Target, UPF0102 protein SAMN04488002_1415 from Rhodobacterales: MSRTERGRTGYHAGIEAERSVARDYLRRGYTFAAHRFRGCGGEIDLVLRSGSQVVFVEVKQSRSHARAAERLGPHQMARLIETAREFVANEPHGQDTDMRFDVALVDGVGRVRVIENALDP

Starting nanobody (VHH), numbered sequentially along the chain: EVQLVESGGGVVQPGGSLRLSCAASGFLSELNLMYWYRQAAGIERELIASILRNGATDYVDSVKGRFTISRDNSENTMYLQMNSLRAEDTGLYYCAAVRLRGGKLSQYWGQGTLVTVSS

Structure prediction before any mutation:
Amino acid sequence: MSRTERGRTGYHAGIEAERSVARDYLRRGYTFAAHRFRGCGGEIDLVLRSGSQVVFVEVKQSRSHARAAERLGPHQMARLIETAREFVANEPHGQDTDMRFDVALVDGVGRVRVIENALDP
Amino acid sequence: EVQLVESGGGVVQPGGSLRLSCAASGFLSELNLMYWYRQAAGIERELIASILRNGATDYVDSVKGRFTISRDNSENTMYLQMNSLRAEDTGLYYCAAVRLRGGKLSQYWGQGTLVTVSS
């Protein structure tokens, strides 16, 4: 993976934000499935389960939630979807798995805000 | 379901242009995301251009400024205009689309159209 790809999908400075988001989801009753799941098309920051539903989370970090609330770009969406399909290939229902795509915003003091269904406007 | 059919591939000299078409059998407006991959021999498939239902686009750096993706809902067709072609653009070009509805994700692929840029 190139430096450019690593810089766009996340790097070491963002891992604490990802861990904070994971803890936030666990407190809400989700179970952990994967952190930084890598497929051929990209990497997913977090994967959680709620029963048979799989939730894919992209973590965005900035000094405030307003700046971190930038929309996912089309390439980022495409990569996330392709990687999600690789993940669910091994789920009991395969490609029929109920999927949800969330964006989690983390501000400069570590507060988490979740935008559920960010890919289904 | 939705079928995608590519056309417009062929042989072209470096610096030339081609326009690829991806015709959909269903309503294009129901597709959340459409995109083009390319695959050269011995290389993994590369996502090169994508377009959202709202018209927003992205490109990989290697094609920015040379390729333009667009969609025409009235023609149920997505296009890839390729200008200033180079030998490294040679490959099989696939269109793909995604519909996400009620938590169910459906993905559709075309068969591919071959682009050869002779050096």

All structures were modeled, and every binding effect is a prediction rather than a measurement.

Modeling suggested that, with isoleucine in place of Val98 in CDR3, the binder retained about the same affinity. Both side chains rested against Ile81 on a target helix, and the extra carbon found no new partner. The starting design remained the baseline, the best design so far and the parent of the next candidate.

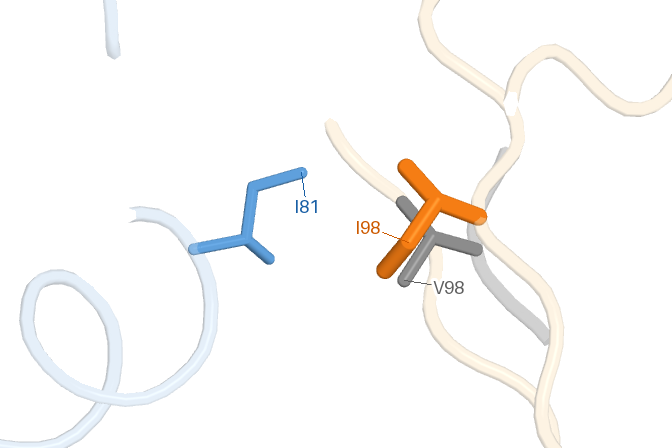
Isoleucine (orange) in place of binder Val98 (gray), with target Ile81 (blue). The close-ups each come from a single predicted structure, whose polar contacts are dashed; the text counts only contacts that most of the models share.

Binding was examined for a candidate with leucine in place of Thr57 and histidine in place of Gly103, and the prediction was near parity with the baseline. Position 57 in CDR2 only grazed target Pro74 with either residue. In CDR3, Gly103 had formed a hydrogen bond between its backbone and that of target Met99, whereas histidine lay against target Asp98. Binder Leu105 also lost contact with target Arg85. The two effects could not be separated, and neither substitution was kept.

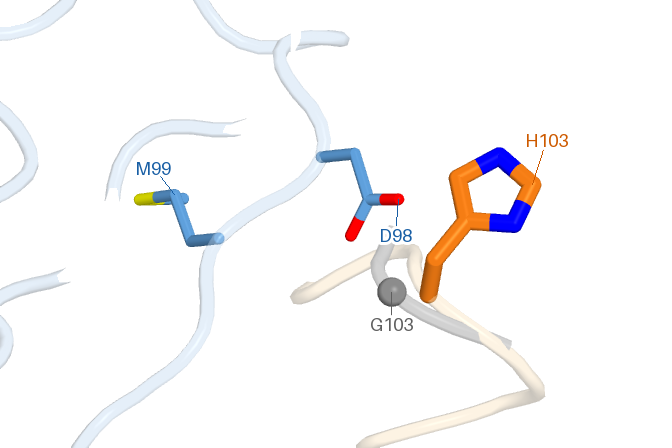
Histidine in place of binder Gly103, with target Asp98 and Met99.

Incorporating asparagine in place of Leu105 was predicted to reduce affinity sharply. This CDR3 leucine had nestled against target Ile81, Arg85 and Phe101. The candidate gave no reliable pose, but a polar amide was plausibly a poor match for that largely nonpolar patch.

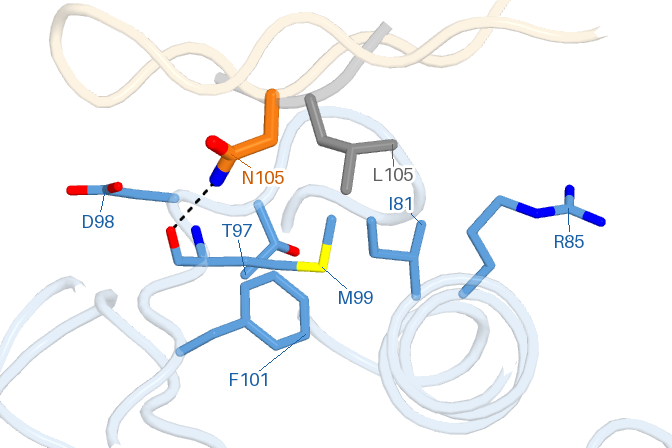
Asparagine in place of binder Leu105, with target Ile81, Arg85, Met99, Phe101 and nearby residues.

With leucine in place of Val98, modeling suggested that the binder lost much of its affinity. Valine had contacted target Ile81, and the new complex was too uncertain to interpret. Because isoleucine had been tolerated, shape seemed more important than size: valine and isoleucine both branch at the beta carbon, whereas leucine branches farther out.

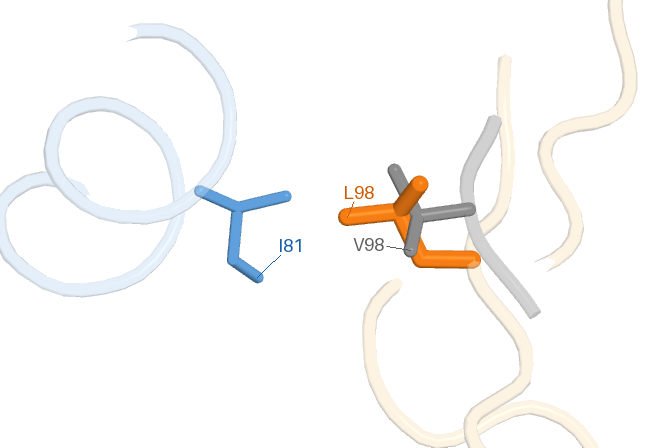
Leucine in place of binder Val98, with target Ile81.

For the candidate with phenylalanine in place of Leu52 in CDR2, the computed result was a large loss of binding relative to the baseline. Leucine had covered target Pro74 and Met77. The candidate could not be placed dependably on the target, so its contacts offered no explanation.

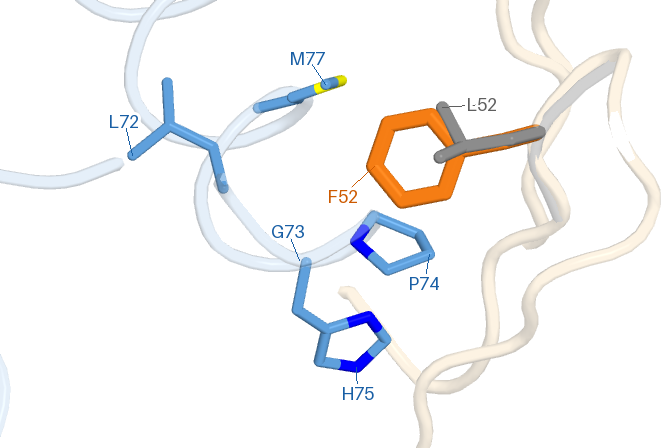
Phenylalanine in place of binder Leu52, overlaid on the earlier design's pose, with target Leu72 to His75 and Met77.

Introducing alanine in place of Asn32 and threonine in place of Ser50 was expected to reduce affinity. Asn32 in CDR1 had only brushed target Leu119 and Asp120. Ser50 in CDR2 had been more engaged, touching target Pro74 and hydrogen bonding to both the backbone and side chain of target His75. An added methyl group may have crowded this arrangement, but no trustworthy pose emerged and neither substitution was tested alone.

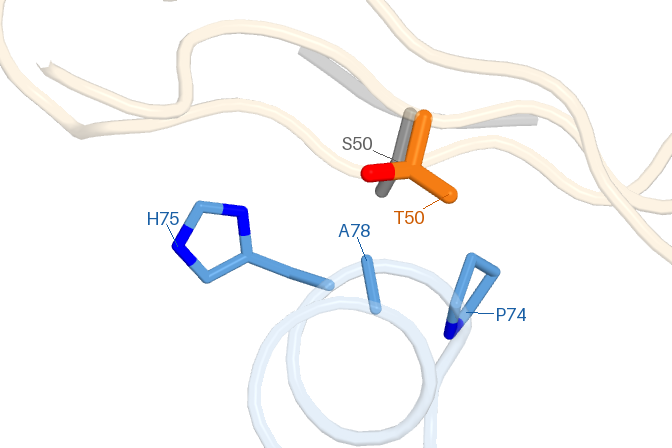
Threonine in place of binder Ser50, with target Pro74, His75 and Ala78.

Modeling suggested that, with phenylalanine in place of both Leu31 and Leu52, the binder lost affinity. Leu31 in CDR1 had made no lasting target contact, while Leu52 had met target Pro74 and Met77. The loss was milder than with Phe52 alone, for reasons the unresolved pose could not show. The starting design was still the baseline.

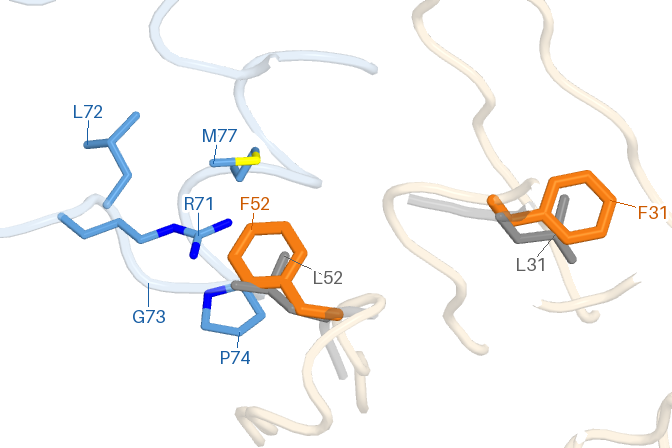
Phenylalanine in place of binder Leu31 and Leu52, with target Arg71 to Pro74 and Met77.

Binding was examined with leucine in place of Tyr35 in CDR1, and the prediction was a large gain over the baseline. Both residues made only marginal contact with target Ala78, so direct contacts did not account for the gain. The smaller, nonpolar side chain may have let the binder settle more easily against the target helix. This candidate became the baseline.

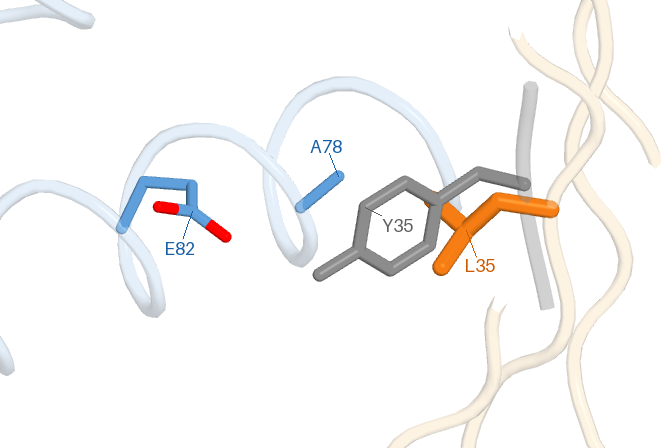
Leucine in place of binder Tyr35, with target Ala78 and Glu82.

Incorporating glutamate in place of Gln107 in CDR3 was predicted to boost affinity. In the Leu35 baseline, glutamine had lightly touched target Glu82 and Arg85, and glutamate kept only a glancing contact with Arg85. Attraction between the new negative charge and the arginine was a reasonable inference, although this model showed no salt bridge. Glu107 was carried forward with Leu35.

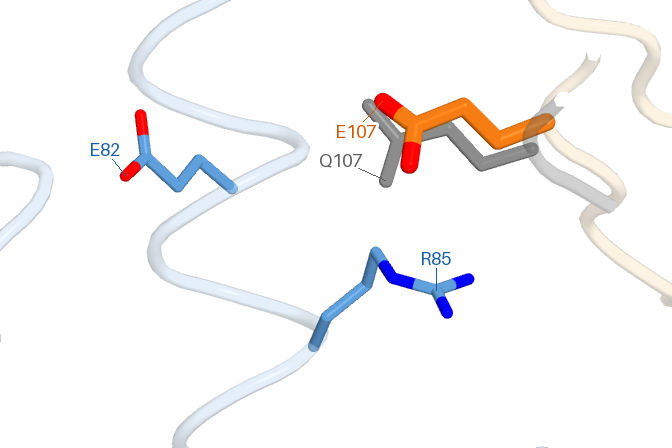
Glutamate in place of binder Gln107, with target Glu82 and Arg85.

With threonine in place of Gly103, the modeled binder lost a great deal of affinity. The backbone hydrogen bond to target Met99 gave way to contact with target Asp98. Histidine had made the same exchange without a net penalty, albeit alongside Leu57 and on an earlier baseline, so the missing bond was probably not the whole cause. Beta-branched threonine may also have restricted the shape of the CDR3 loop.

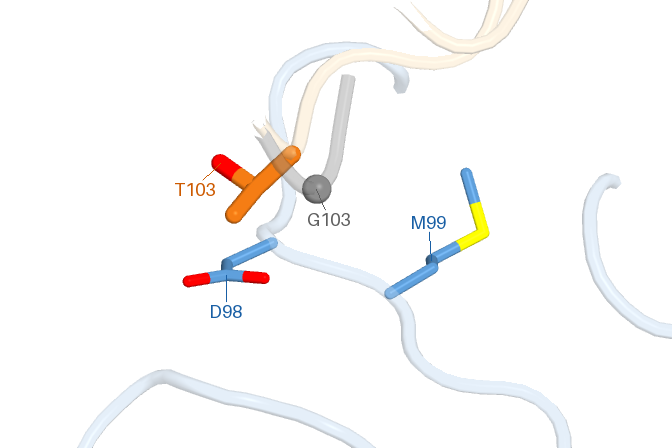
Threonine in place of binder Gly103, with target Asp98 and Met99.

For phenylalanine in place of Leu105, predicted binding fell far below the baseline. Leucine had reached target Ile81, Arg85, Met99 and Phe101, but the ring retained only Ile81 and Met99. A new salt bridge between binder Glu107 and target Arg85 did not compensate. Taken with the asparagine result, this implied that the site needed leucine's shape as well as its hydrophobicity.

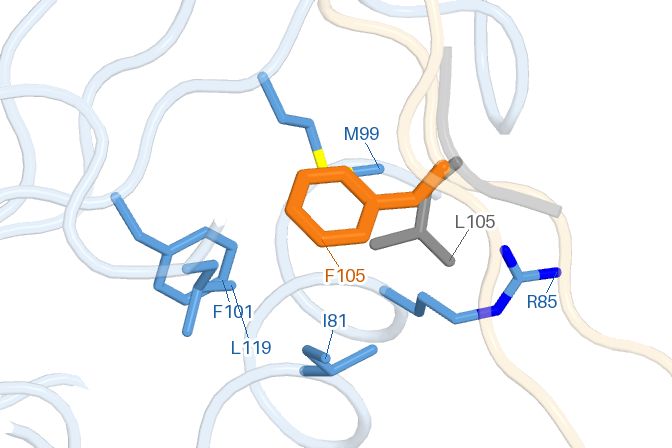
Phenylalanine in place of binder Leu105, with target Ile81, Arg85, Met99, Phe101 and Leu119.

Restoring tyrosine in place of Leu35, together with serine in place of Asn54, was expected to reduce affinity. Position 35 still only skimmed target Ala78, and serine gave up the faint CDR2 contact with target Arg71, although binder Glu107 gained its salt bridge to target Arg85. The loss agreed with the earlier preference for Leu35, but a contribution from Ser54 could not be excluded.

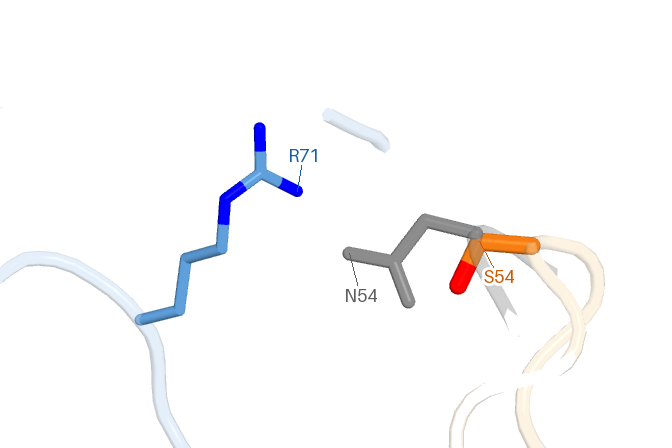
Serine in place of binder Asn54, with target Arg71.

Modeling suggested that, with isoleucine in place of Ala56 in CDR2, the binder roughly retained its affinity. Alanine already lay against target Pro74, and the larger side chain reached nothing further. The salt bridge from binder Glu107 to target Arg85 appeared again without a net benefit, and the baseline was unchanged.

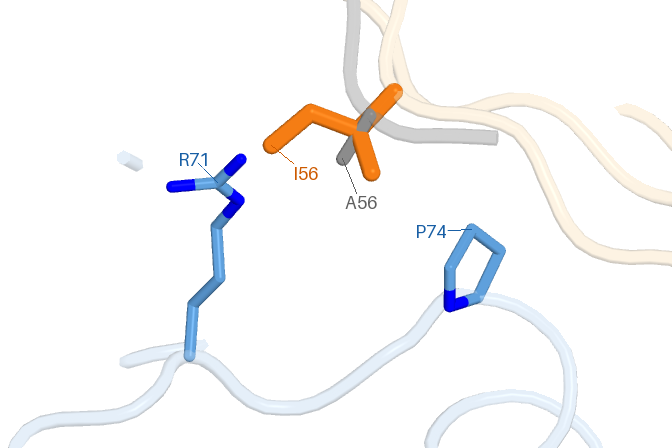
Isoleucine in place of binder Ala56, with target Arg71 and Pro74.

Binding was examined with aspartate in place of Asn54 and histidine in place of Asp58, both in CDR2, and the computed result was a large loss. Asp54 gained a salt bridge to target Arg71, and binder Glu107 leaned on target Arg85. However, Asp58 had lain along target Gly73, Pro74 and His75 and hydrogen bonded to the His75 backbone. Its replacement left Gly73 and bonded to the His75 side chain instead, while binder Ser50 also lost its bond to that backbone. Disruption of these bonds was a likely cause, though neither substitution was isolated.

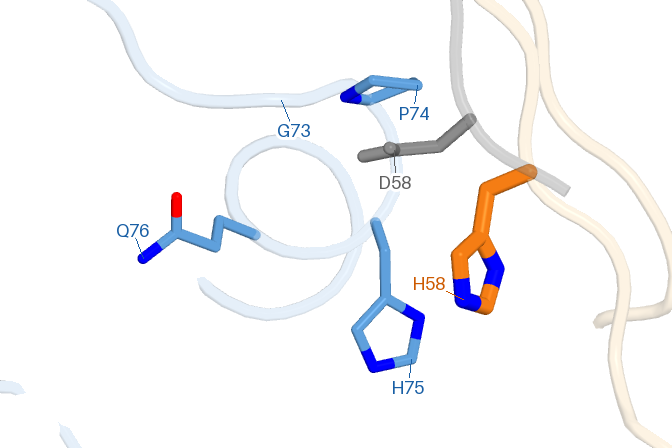
Histidine in place of binder Asp58, with target Gly73, Pro74, His75 and Gln76.

Incorporating methionine in place of Asn32 and tyrosine in place of Lys104 was predicted to lower affinity. In this baseline, Asn32 had hydrogen bonded to the backbone of target Leu119. Methionine still touched Leu119 and reached target Met77, but lacked that bond. In CDR3, tyrosine kept the lysine's contact with target Asp96 and added target Asp98, and binder Glu107 paired with target Arg85. Losing the hydrogen bond, a positive charge near the aspartates, or both may have outweighed the added contacts.

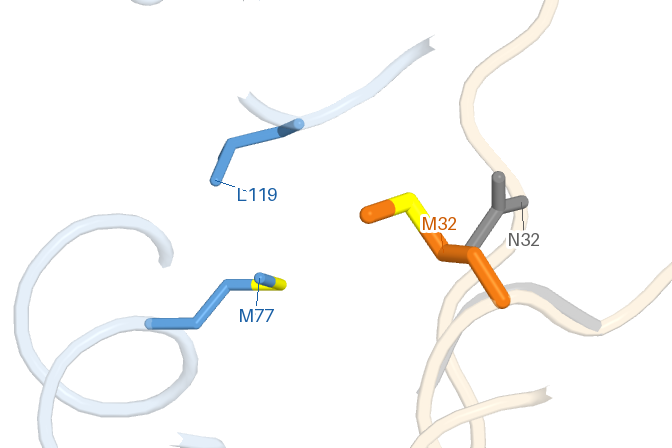
Methionine in place of binder Asn32, with the old binder overlaid on the new pose beside target Met77 and Leu119.

Modeling suggested that, with phenylalanine in place of Leu52 and tyrosine in place of Leu100, the binder gained affinity. Leu100 in CDR3 had contacted target Phe101 and Leu119. Tyrosine kept both, extended to target Met99 and Asp120, and hydrogen bonded to target Asn117 and the Met99 backbone. Leu52 had touched only target Pro74 in this baseline, whereas phenylalanine also covered target Gly73 and Met77. Elsewhere, binder Leu35 closed onto target Ala78, and Glu107 formed its salt bridge with target Arg85.

A ring bearing a hydroxyl seemed well suited to the mix of nonpolar and hydrogen-bonding groups around position 100. However, Tyr100 was not tested alone, so Phe52, unfavorable in the starting design, may have been helpful here or merely carried along. Both substitutions entered the baseline.

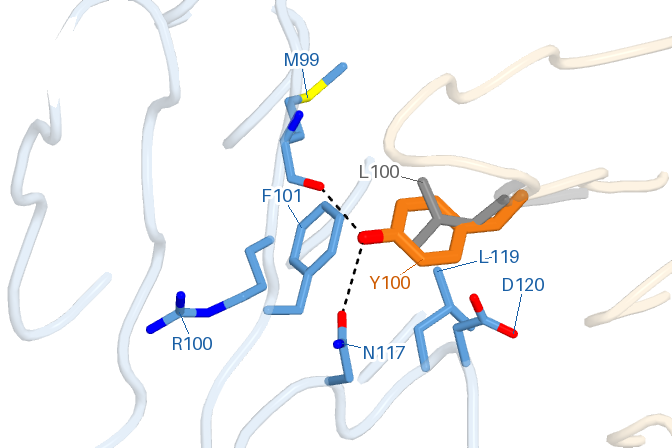
Tyrosine in place of binder Leu100, with target Met99, Arg100, Phe101, Asn117, Leu119 and Asp120.

For asparagine in place of Ser106 in CDR3, predicted binding was about level with the baseline. Neither small polar residue held a persistent target contact, which probably explained the tolerance. Binder Glu107 made additional contact with target Arg85, but the substitution was not retained.

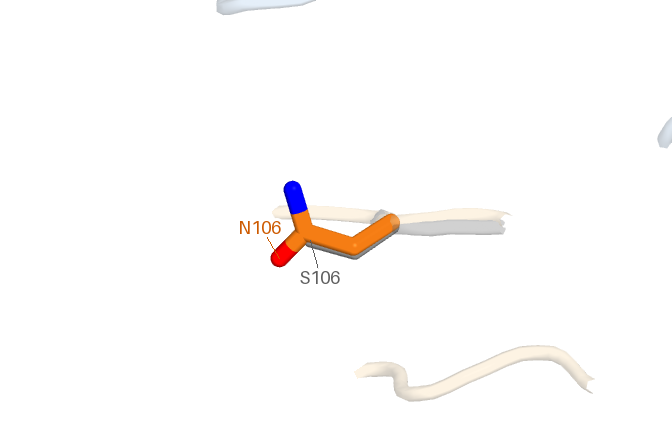
Asparagine in place of binder Ser106, with no target residue near enough to be drawn.

Incorporating asparagine in place of Ser50 was expected to reduce affinity greatly. Serine had fitted against target Pro74 while hydrogen bonding to the backbone and side chain of target His75, and the candidate yielded no credible pose. This suggested little room for a larger residue, consistent with the earlier candidate containing Thr50.

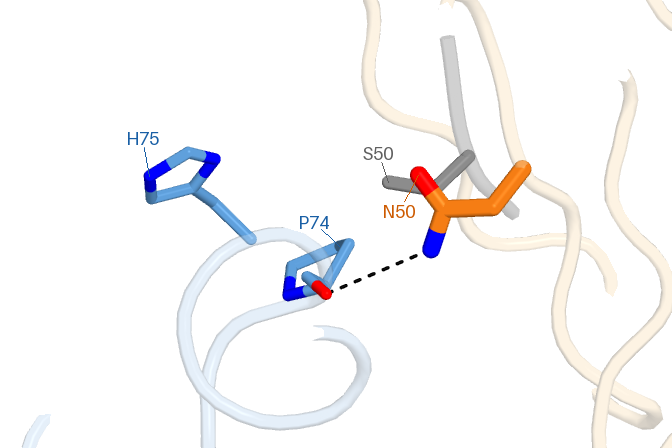
Asparagine in place of binder Ser50, with target Pro74 and His75.

The best design overall carried leucine in place of Tyr35, phenylalanine in place of Leu52, tyrosine in place of Leu100 and glutamate in place of Gln107. Its interface was modeled with confidence, and its predicted binding was far better than that of the starting design.

Final sequence: EVQLVESGGGVVQPGGSLRLSCAASGFLSELNLMLWYRQAAGIERELIASIFRNGATDYVDSVKGRFTISRDNSENTMYLQMNSLRAEDTGLYYCAAVRYRGGKLSEYWGQGTLVTVSS

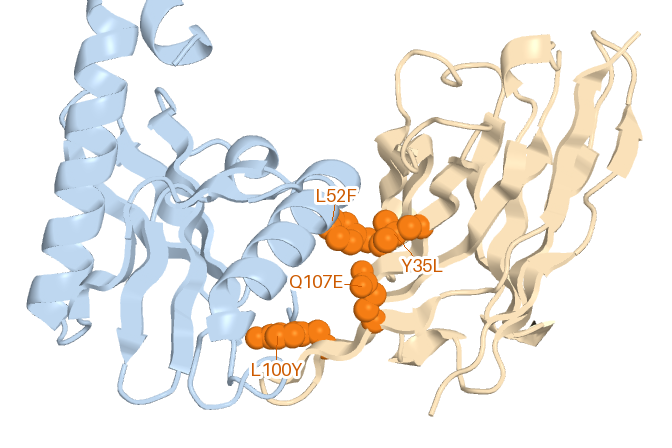
The final complex, with the target in pale blue, the binder in pale orange and side chains that differ from the start as orange spheres.

Overall, the predictions favored a binder that combined precise hydrogen bonds with closely fitted nonpolar side chains. Around target Pro74 and His75, they favored a small Ser50 and an acidic Asp58 bonded to the His75 backbone. Binder Leu33, Leu47 and a hydrophobic residue at 52 surrounded this site, with phenylalanine at 52 succeeding only in the design that also held Leu35, Tyr100 and Glu107. Along the target helix, the preferred binder residues were leucine at 35 opposite Ala78, valine or isoleucine at 98 and leucine at 105 against Ile81, and glutamate at 107 near Arg85. At the target strand bearing Met99 and Phe101, the best model used binder Gly103 for backbone pairing and Tyr100 for both packing and hydrogen bonds, with Lys104 reaching target Asp96 nearby.

The predictions disfavored larger residues at binder position 50, tyrosine at 35, leucine at 98, threonine at 103, and asparagine or phenylalanine at 105. Replacing Asn32, Asp58 or Lys104 also looked unfavorable, although that evidence came only from paired substitutions.